# Editing a minibinder against an Acidovorax DUF4265 protein

A tryptophan on a β-strand, with a lysine close by, is the landmark of the binding site on this DUF4265 domain-containing protein from an unclassified Acidovorax. The sequence used may be one domain of the full protein.

Target sequence: MEKEIAVNDRVKIIFSLVPDEDGYPPFDYESVWAKKLNENLWKIDNIPFFVTDVSSGDIVRIKRRKSGENHFLEVVEKCGHSTLRIFFNEESSVKEVRDQLLKMGCSTEASNIKKLISIDVPPEVSINKVKSYLELLNKQEILDIEDGCLQHP

Starting 90-residue minibinder: MSREEFLRRLREALADLARGEPLTAGINGNTIEITFGVNLDPGELARVQERVDAVVFESGLRLDNAVVKLANGKPLFFPTVASDENRRPR

Predicted starting complex, target first:
């Protein structure tokens, strides 16, 4: 009999990536953390770096294989978070920008691969204000901006 | 744990999956870089992720991500158990 499920019990869901002619993303697969909601549904629990099908908080189905891997099957519900990613030209700006995004209500995850940061923009945060801030930095050639999964109206 | 000890334990944890072919491991910032001289199927890649997590957890190091390259040159990018702290700022 189930007594309690640990709050931090998570699995990694494997997403297949399809690099396009721009050579992007340079990976065939990306795994993303997810928490179990029920027998069939999982909630995305980190900010994807390359996956564009989902944002943090989205609810998905998986295909579980007998060998133990969990593959992404389909999005069941998009929960209103948008994902952006930025590529820094200068490492010295990374901390300041991450701190400012945090003050604006976003979360970020960092990767050392080409100074890449993924940004989670919750539904209650103005993506227009976030993009306006980042565009000023882009004009200064501090960073480049890409859209991930956009869910804001 | 030191980075050298971490890499030694990581190579030991993954050794059987290499099937006697080369296996190298290194660190670049917060990212672990692992190269296998064989191809792995998705189930074996799931094992790699689990074993990487176990060694990262034991190490106490802030190694948030990993990349696995296979003989066919088609890499997997994945977060580790250390990535939780990076995602949830104060």
């Amino acid at each position: 009999m189930e007594k309690e499920i640990a709050v931090n019990d998570r699995v990694k869901i494997i997403f297949s990536l399809v690099p396009d002619e721009d050579g992007y993303p340079p990976f065939d697969y990306e795994s993303v953390w997810a928490k179990k909601l029920n027998e069939n549904l999982w909630k995305i629990d980190n900010i994807p770096f390359f996956v564009t099908d989902v944002s943090s908080g989205d609810i998905v189905r998986i295909k579980r294989r007998k060998s133990g891997e969990n593959h992404f099957l389909e999005v069941v519900e998009k929960c209103g978070h948008s994902t952006l990613r930025i590529f820094f030209n200068e490492e010295s700006s990374v901390k300041e920008v991450r701190d400012q995004l945090l003050k604006m209500g976003c979360s970020t995850e960092a990767s050392n691969i080409k100074k890449l940061i993924s940004i989670d923009v919750p539904p209650e945060v103005s993506i227009n204000k976030v993009k306006s801030y980042l565009e000023l930095l882009n004009k200064q050639e501090i960073l480049d901006i890409e859209d991930g999964c956009l869910q804001h109206p | 744990m030191s980075r050298e000890e971490f890499l030694r334990r990581l190579r030991e944890a993954l050794a059987d999956l290499a099937r006697g072919e080369p296996l190298t491991a290194g660190i670049n910032g917060n990212t672990i870089e692992i190269t296998f001289g064989v191809n792995l199927d998705p189930g074996e890649l799931a094992r790699v992720q689990e074993r990487v997590d176990a060694v990262v957890f034991e190490s106490g190091l802030r190694l948030d991500n990993a990349v696995v390259k296979l003989a066919n040159g088609k890499p997997l990018f994945f977060p580790t158990v250390a990535s939780d702290e990076n995602r949830r700022p104060r």

In the starting model, the binder's fourth strand pairs with the backbone of target Asp28, Tyr29 and Ser31, and the following loop passes over target Trp33. The binder's second helix faces target Lys12 and Glu69, while its third reaches target Arg10 and Glu109. All structures and outcomes here come from computational prediction, and none has been measured in an experiment.

## 1. Pro42→Lys

Binder Pro42, in the second helix, rests against target Glu69. Lysine here is predicted to diminish binding severely, and proline stays. The mutant cannot be placed reliably on the target, so its contacts are unknown. Although lysine might seem a natural partner for glutamate, the compact, rigid proline may matter more for positioning the helix.

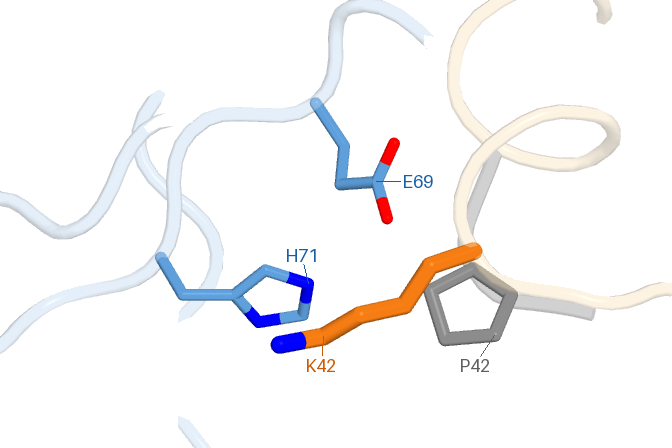
Pro42→Lys laid onto the earlier pose, with the old side chain in gray, the new one in orange, and target Glu69 and His71 in blue. Dashes in these pictures mark polar contacts in a single prediction; the text counts only contacts that most of the models share.

## 2. Pro79→Phe

In the binder's fourth strand, Pro79 lies against target Ser31 and Trp33, and its backbone hydrogen-bonds to target Lys12. Predicted affinity is about the same with phenylalanine, and the edit is not kept. The new ring finds no steady partner and the binder shifts, losing contacts with target Asp28, Ser67 and Ala110 while adding others with Phe27, Tyr29 and Asn112. These changes may roughly cancel.

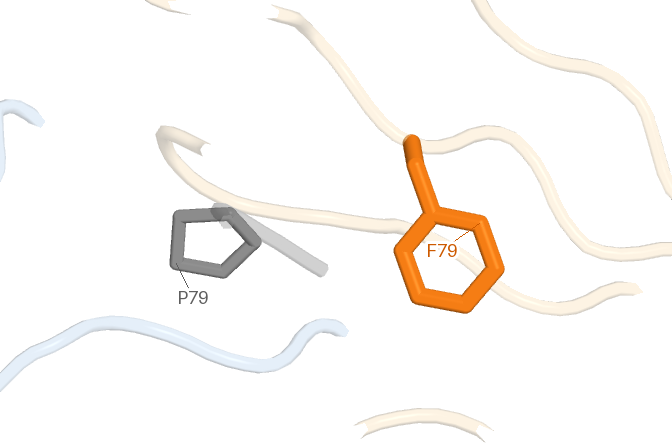
Pro79→Phe, with the old binder laid onto the new pose and no target residue near enough to draw.

## 3. Asn86→Asp

Binder Asn86, in the third helix, only grazes target Arg98, Thr108, Glu109 and Ala110. Aspartate leaves predicted binding essentially unchanged and is not adopted. It brushes target Thr108 alone, with small contact changes elsewhere. The added charge forms no salt bridge with target Arg98, which may be why it brings no benefit.

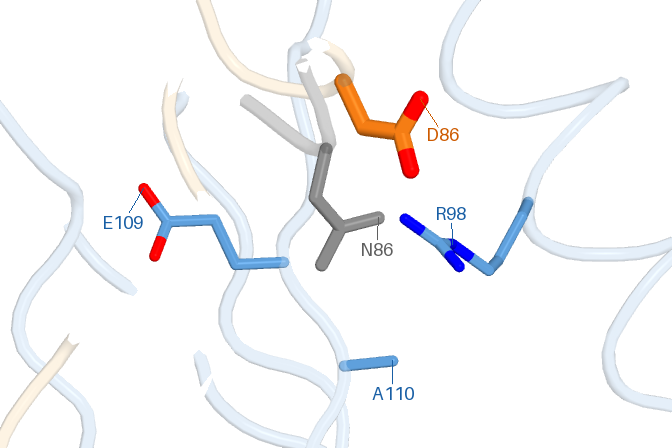
Asn86→Asp beside target Arg98, Glu109 and Ala110.

## 4. Phe78→Tyr

Phe78, in the binder's fourth strand, makes only glancing contact with target Lys12 and Ser31. With tyrosine, predicted affinity decreases sharply, so phenylalanine is retained. No trustworthy arrangement of the complex emerges. The added hydroxyl may be hard to accommodate at the tip of the ring, but the faint original contacts do not explain so large an effect.

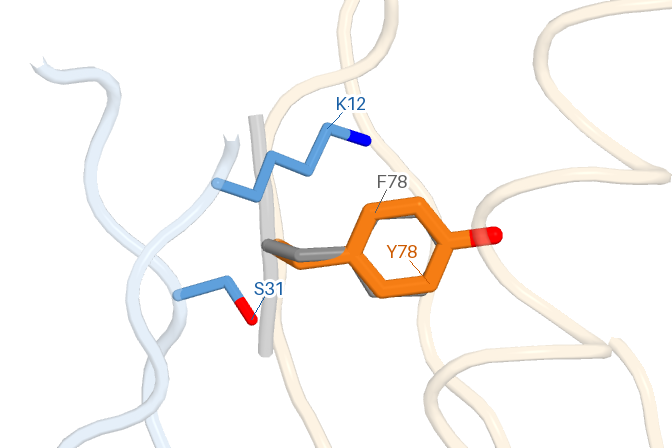
Phe78→Tyr near target Lys12 and Ser31.

## 5. Pro89→Tyr

In the binder's C-terminal tail, Pro89 lightly brushes target Leu102 and Ser107. The tyrosine mutant is predicted to bind about as well as the best design so far and is set aside. Tyrosine skims the same residues, suggesting that its larger surface remains mostly unburied at this edge of the site.

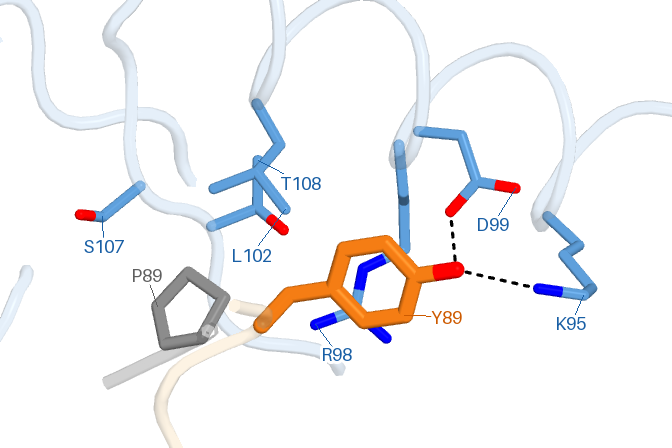
Pro89→Tyr with nearby target residues, including Arg98, Leu102 and Ser107.

## 6. Phe78→Ser

This edit removes the ring of binder Phe78, the strand residue at the fringe of target Lys12 and Ser31. Predicted affinity holds steady, and the edit is not carried forward. Serine hydrogen-bonds to target Lys12, but binder Arg87 loses its salt bridges to target Asp45 and Glu109, and binder Asn30 its bond to the backbone of target Ala110. The gain may offset the losses, and the aromatic ring itself appears dispensable.

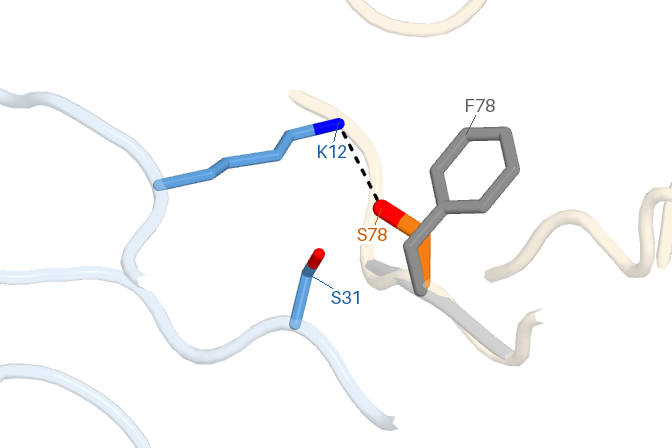
Phe78→Ser alongside target Lys12 and Ser31.

## 7. Arg90→Glu

Arg90, the binder's terminal residue, has marginal contact with target Leu102. Reversing its charge makes no appreciable difference to predicted binding, so arginine remains. The glutamate's backbone hydrogen-bonds to target Lys95, but a bond at a presumably mobile chain end is probably worth little.

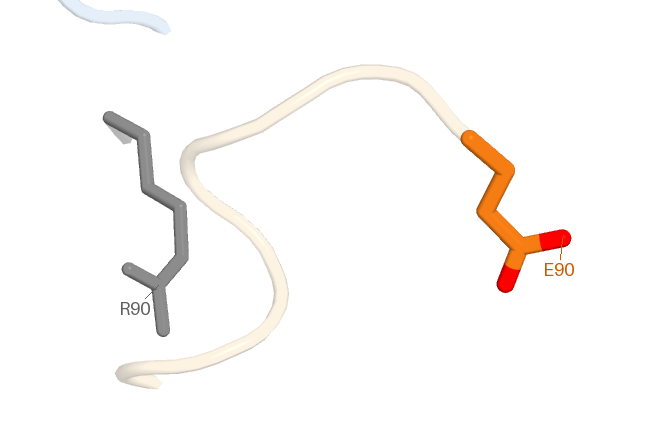
Arg90→Glu, with the old binder laid onto the new pose and no target residue within drawing range.

## 8. Gln49→Glu

From the binder's second helix, Gln49 leans on target Lys12 and hydrogen-bonds to target Ser31. Glutamate is predicted to boost binding, and this mutant becomes the best design so far. Glu49 preserves those contacts and adds a salt bridge to Lys12, which already pairs with binder Asp53. The likely advantage is that glutamate supplies a complementary charge in nearly the same shape. New hydrogen bonds from binder Asn30 and Thr31 to target Asn112, and from binder Asn65 to target Ser111, may also contribute.

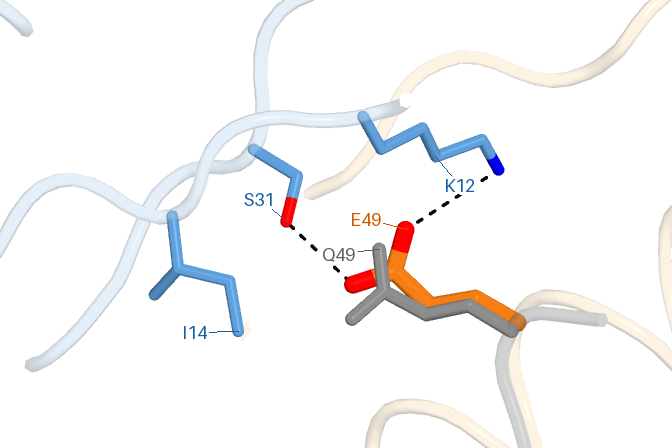
Gln49→Glu with target Lys12, Ile14 and Ser31.

## 9. Pro75→Arg

Binder Pro75, in the fourth strand, sits against target Phe27 and shares a backbone hydrogen bond with target Asp28. Predicted affinity increases with arginine, which is carried forward together with Glu49. Arg75 retains these contacts, while its backbone now also pairs with that of target Tyr29 and bonds further to Asp28. Elsewhere, binder Pro42 gains contact with target His71.

Proline lacks the amide hydrogen used in strand pairing, so restoring that donor plausibly improves the fit between the chains. Arg75 forms no salt bridge, which suggests that the gain owes more to its backbone than to its charge, though no other replacement tests this.

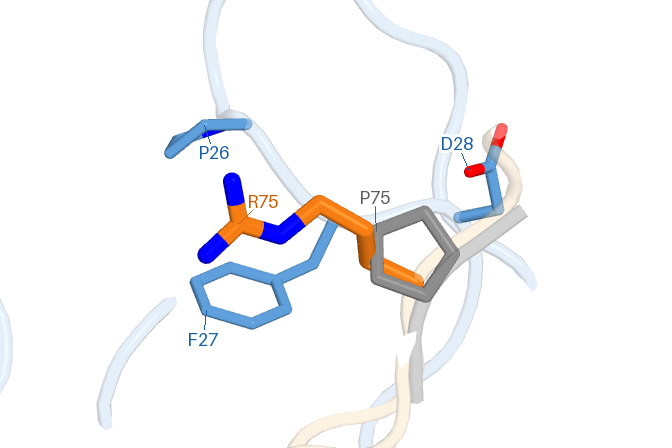
Pro75→Arg beside target Pro26, Phe27 and Asp28.

## 10. Val81→Pro

Val81, in the loop after the binder's fourth strand, lies against target Trp33. Proline has little net effect on predicted binding and is not kept. It maintains the tryptophan contact, as might be expected of another small, nonpolar side chain. Binder Pro79 gains packing against target Lys12 and Val32, perhaps balancing the hydrogen bonds that binder Asn30 and Thr31 lose to target Ala110, Ser111 and Asn112.

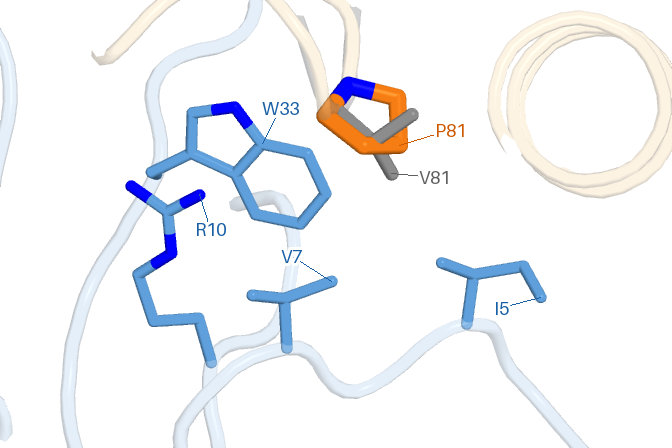
Val81→Pro with target Ile5, Val7, Arg10 and Trp33.

## 11. Arg87→Leu

In the best design so far, Arg87 of the binder's third helix contacts target Glu109 and forms a salt bridge with it. The leucine mutant has similar predicted affinity, and arginine stays. Leucine settles against target Arg10 and Trp33 instead, while binder Asn86 lets go of target Arg98, Glu109 and Ala110. This helix seems able to trade polar contacts for nonpolar packing at little cost.

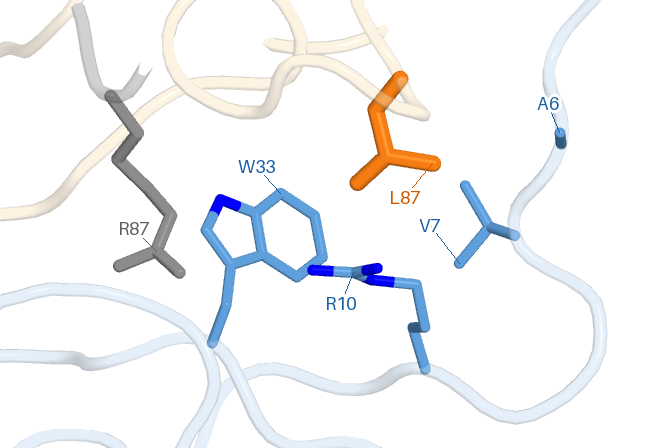
Arg87→Leu, with the old binder laid onto the new pose, near target Ala6, Val7, Arg10 and Trp33.

## 12. Phe78→Ile

Binder Phe78 still scarcely reaches target Lys12 and Ser31 from the fourth strand. Isoleucine is predicted to diminish binding and is rejected. It presses against Ser31, and binder Pro79 gains packing with Lys12, but binder Asn30 loses its hydrogen bonds to target Ala110 and Asn112.

Branching close to the backbone may nudge the binder away from that part of the target. With serine tolerated and tyrosine strongly disfavored in the starting design, this position seems sensitive to exact shape, following no simple rule of size or polarity.

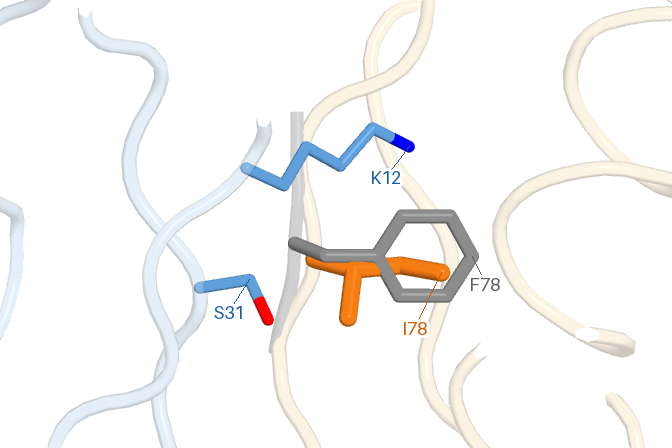
Phe78→Ile next to target Lys12 and Ser31.

## 13. Thr80→Tyr

Just beyond the fourth strand, binder Thr80 hydrogen-bonds through its backbone to target Trp33. Tyrosine brings a large decrease in predicted affinity, so threonine is retained. Tyr80 loses that bond and merely grazes target Lys12. Binder Pro79 now bonds to Trp33 and contacts target Asn46, binder Val81 meets target Glu109, and binder Asn30 loses its bonds to target Ala110 and Asn112. The bulky ring probably forces the loop into a different position, disturbing distant contacts as well.

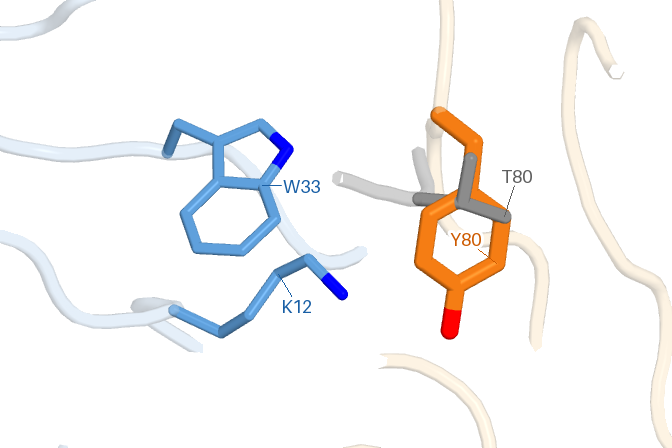
Thr80→Tyr with target Lys12 and Trp33.

## 14. Gly73→Ala

Gly73, early in the binder's fourth strand, makes slight contact with target Asp28. Predicted binding is effectively unaltered by alanine, which is not adopted. The contact remains just as faint, so the added methyl group appears neither to fill a pocket nor to clash.

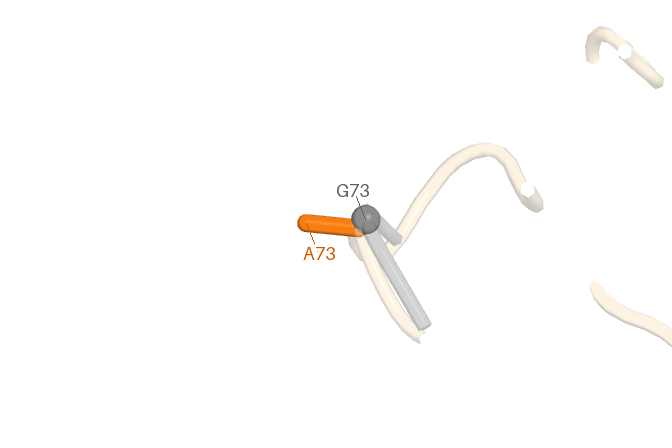
Gly73→Ala, with no target residue close enough to show.

## 15. Asp84→Ser

Asp84, in the binder's third helix, forms a salt bridge with target Arg10 but also lies near the negatively charged target Asp45. With serine, predicted affinity stays level, and the best design so far stands. Serine has no persistent contact with the target. Removing an attraction and a repulsion together may leave the balance much as it was.

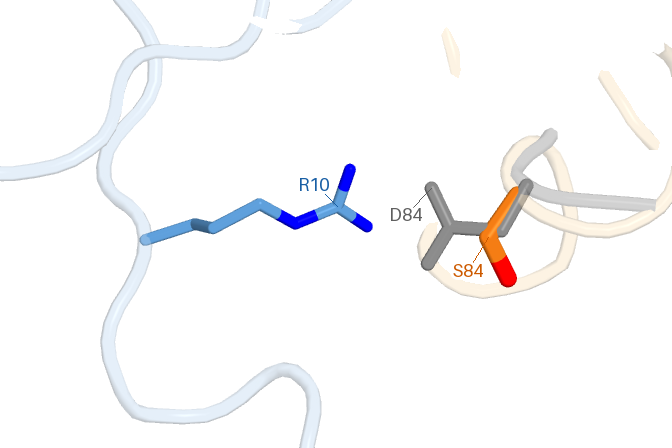
Asp84→Ser near target Arg10.

## 16. Gly43→Ser

Binder Gly43, in the second helix, skims target Ser67 and Glu69. Serine produces no clear change in predicted binding and is left out. It touches the same residues just as lightly. Elsewhere, binder Pro42, Leu76 and Ser83 lose contacts with target Glu69, Glu30 and Trp33, respectively, and binder Glu85 meets the like-charged target Glu109. The contacts do not explain why these changes cost so little.

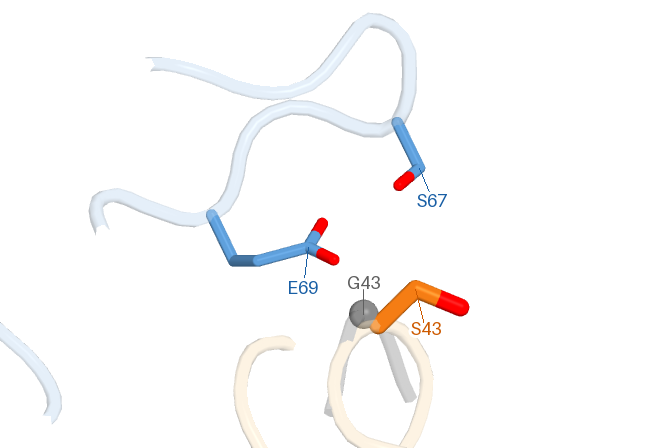
Gly43→Ser beside target Ser67 and Glu69.

## The final design

The best design overall carries Gln49→Glu and Pro75→Arg. It is predicted to bind better than the starting design, and its interface is modelled with confidence.

Final sequence: MSREEFLRRLREALADLARGEPLTAGINGNTIEITFGVNLDPGELARVEERVDAVVFESGLRLDNAVVKLANGKRLFFPTVASDENRRPR

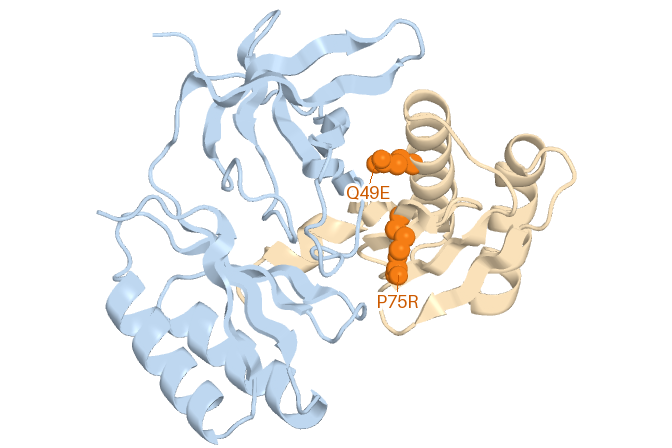
The final complex, with the target in pale blue, the binder in pale orange, and the side chains of binder Glu49 and Arg75 as orange spheres.

## What this target wants from a binder

The predictions favor a binder strand that pairs with the backbone of target Asp28, Tyr29 and Ser31. At binder position 75 they prefer arginine to proline, probably for its backbone amide. Around target Lys12 they favor an acidic side chain at binder position 49, where glutamate joins Asp53.

Other features recur in the models without being tested directly. Binder Phe77 places an aromatic ring against target Phe27, Phe49 and Phe50. The polar binder residues Asn30, Thr31 and Asn65 hydrogen-bond to the target stretch from Ala110 to Asn112, although losing some of these bonds does not always lower predicted affinity.

Near target Trp33, the predictions favor keeping binder Thr80 and accept a small nonpolar residue, valine or proline, at position 81. They argue strongly against lysine in place of binder Pro42 and tyrosine at binder position 78 or 80, and also against isoleucine at 78, even though the original residue there hardly meets the target. The binder's third helix and tail tolerate every edit tried, but none of those edits improves predicted binding.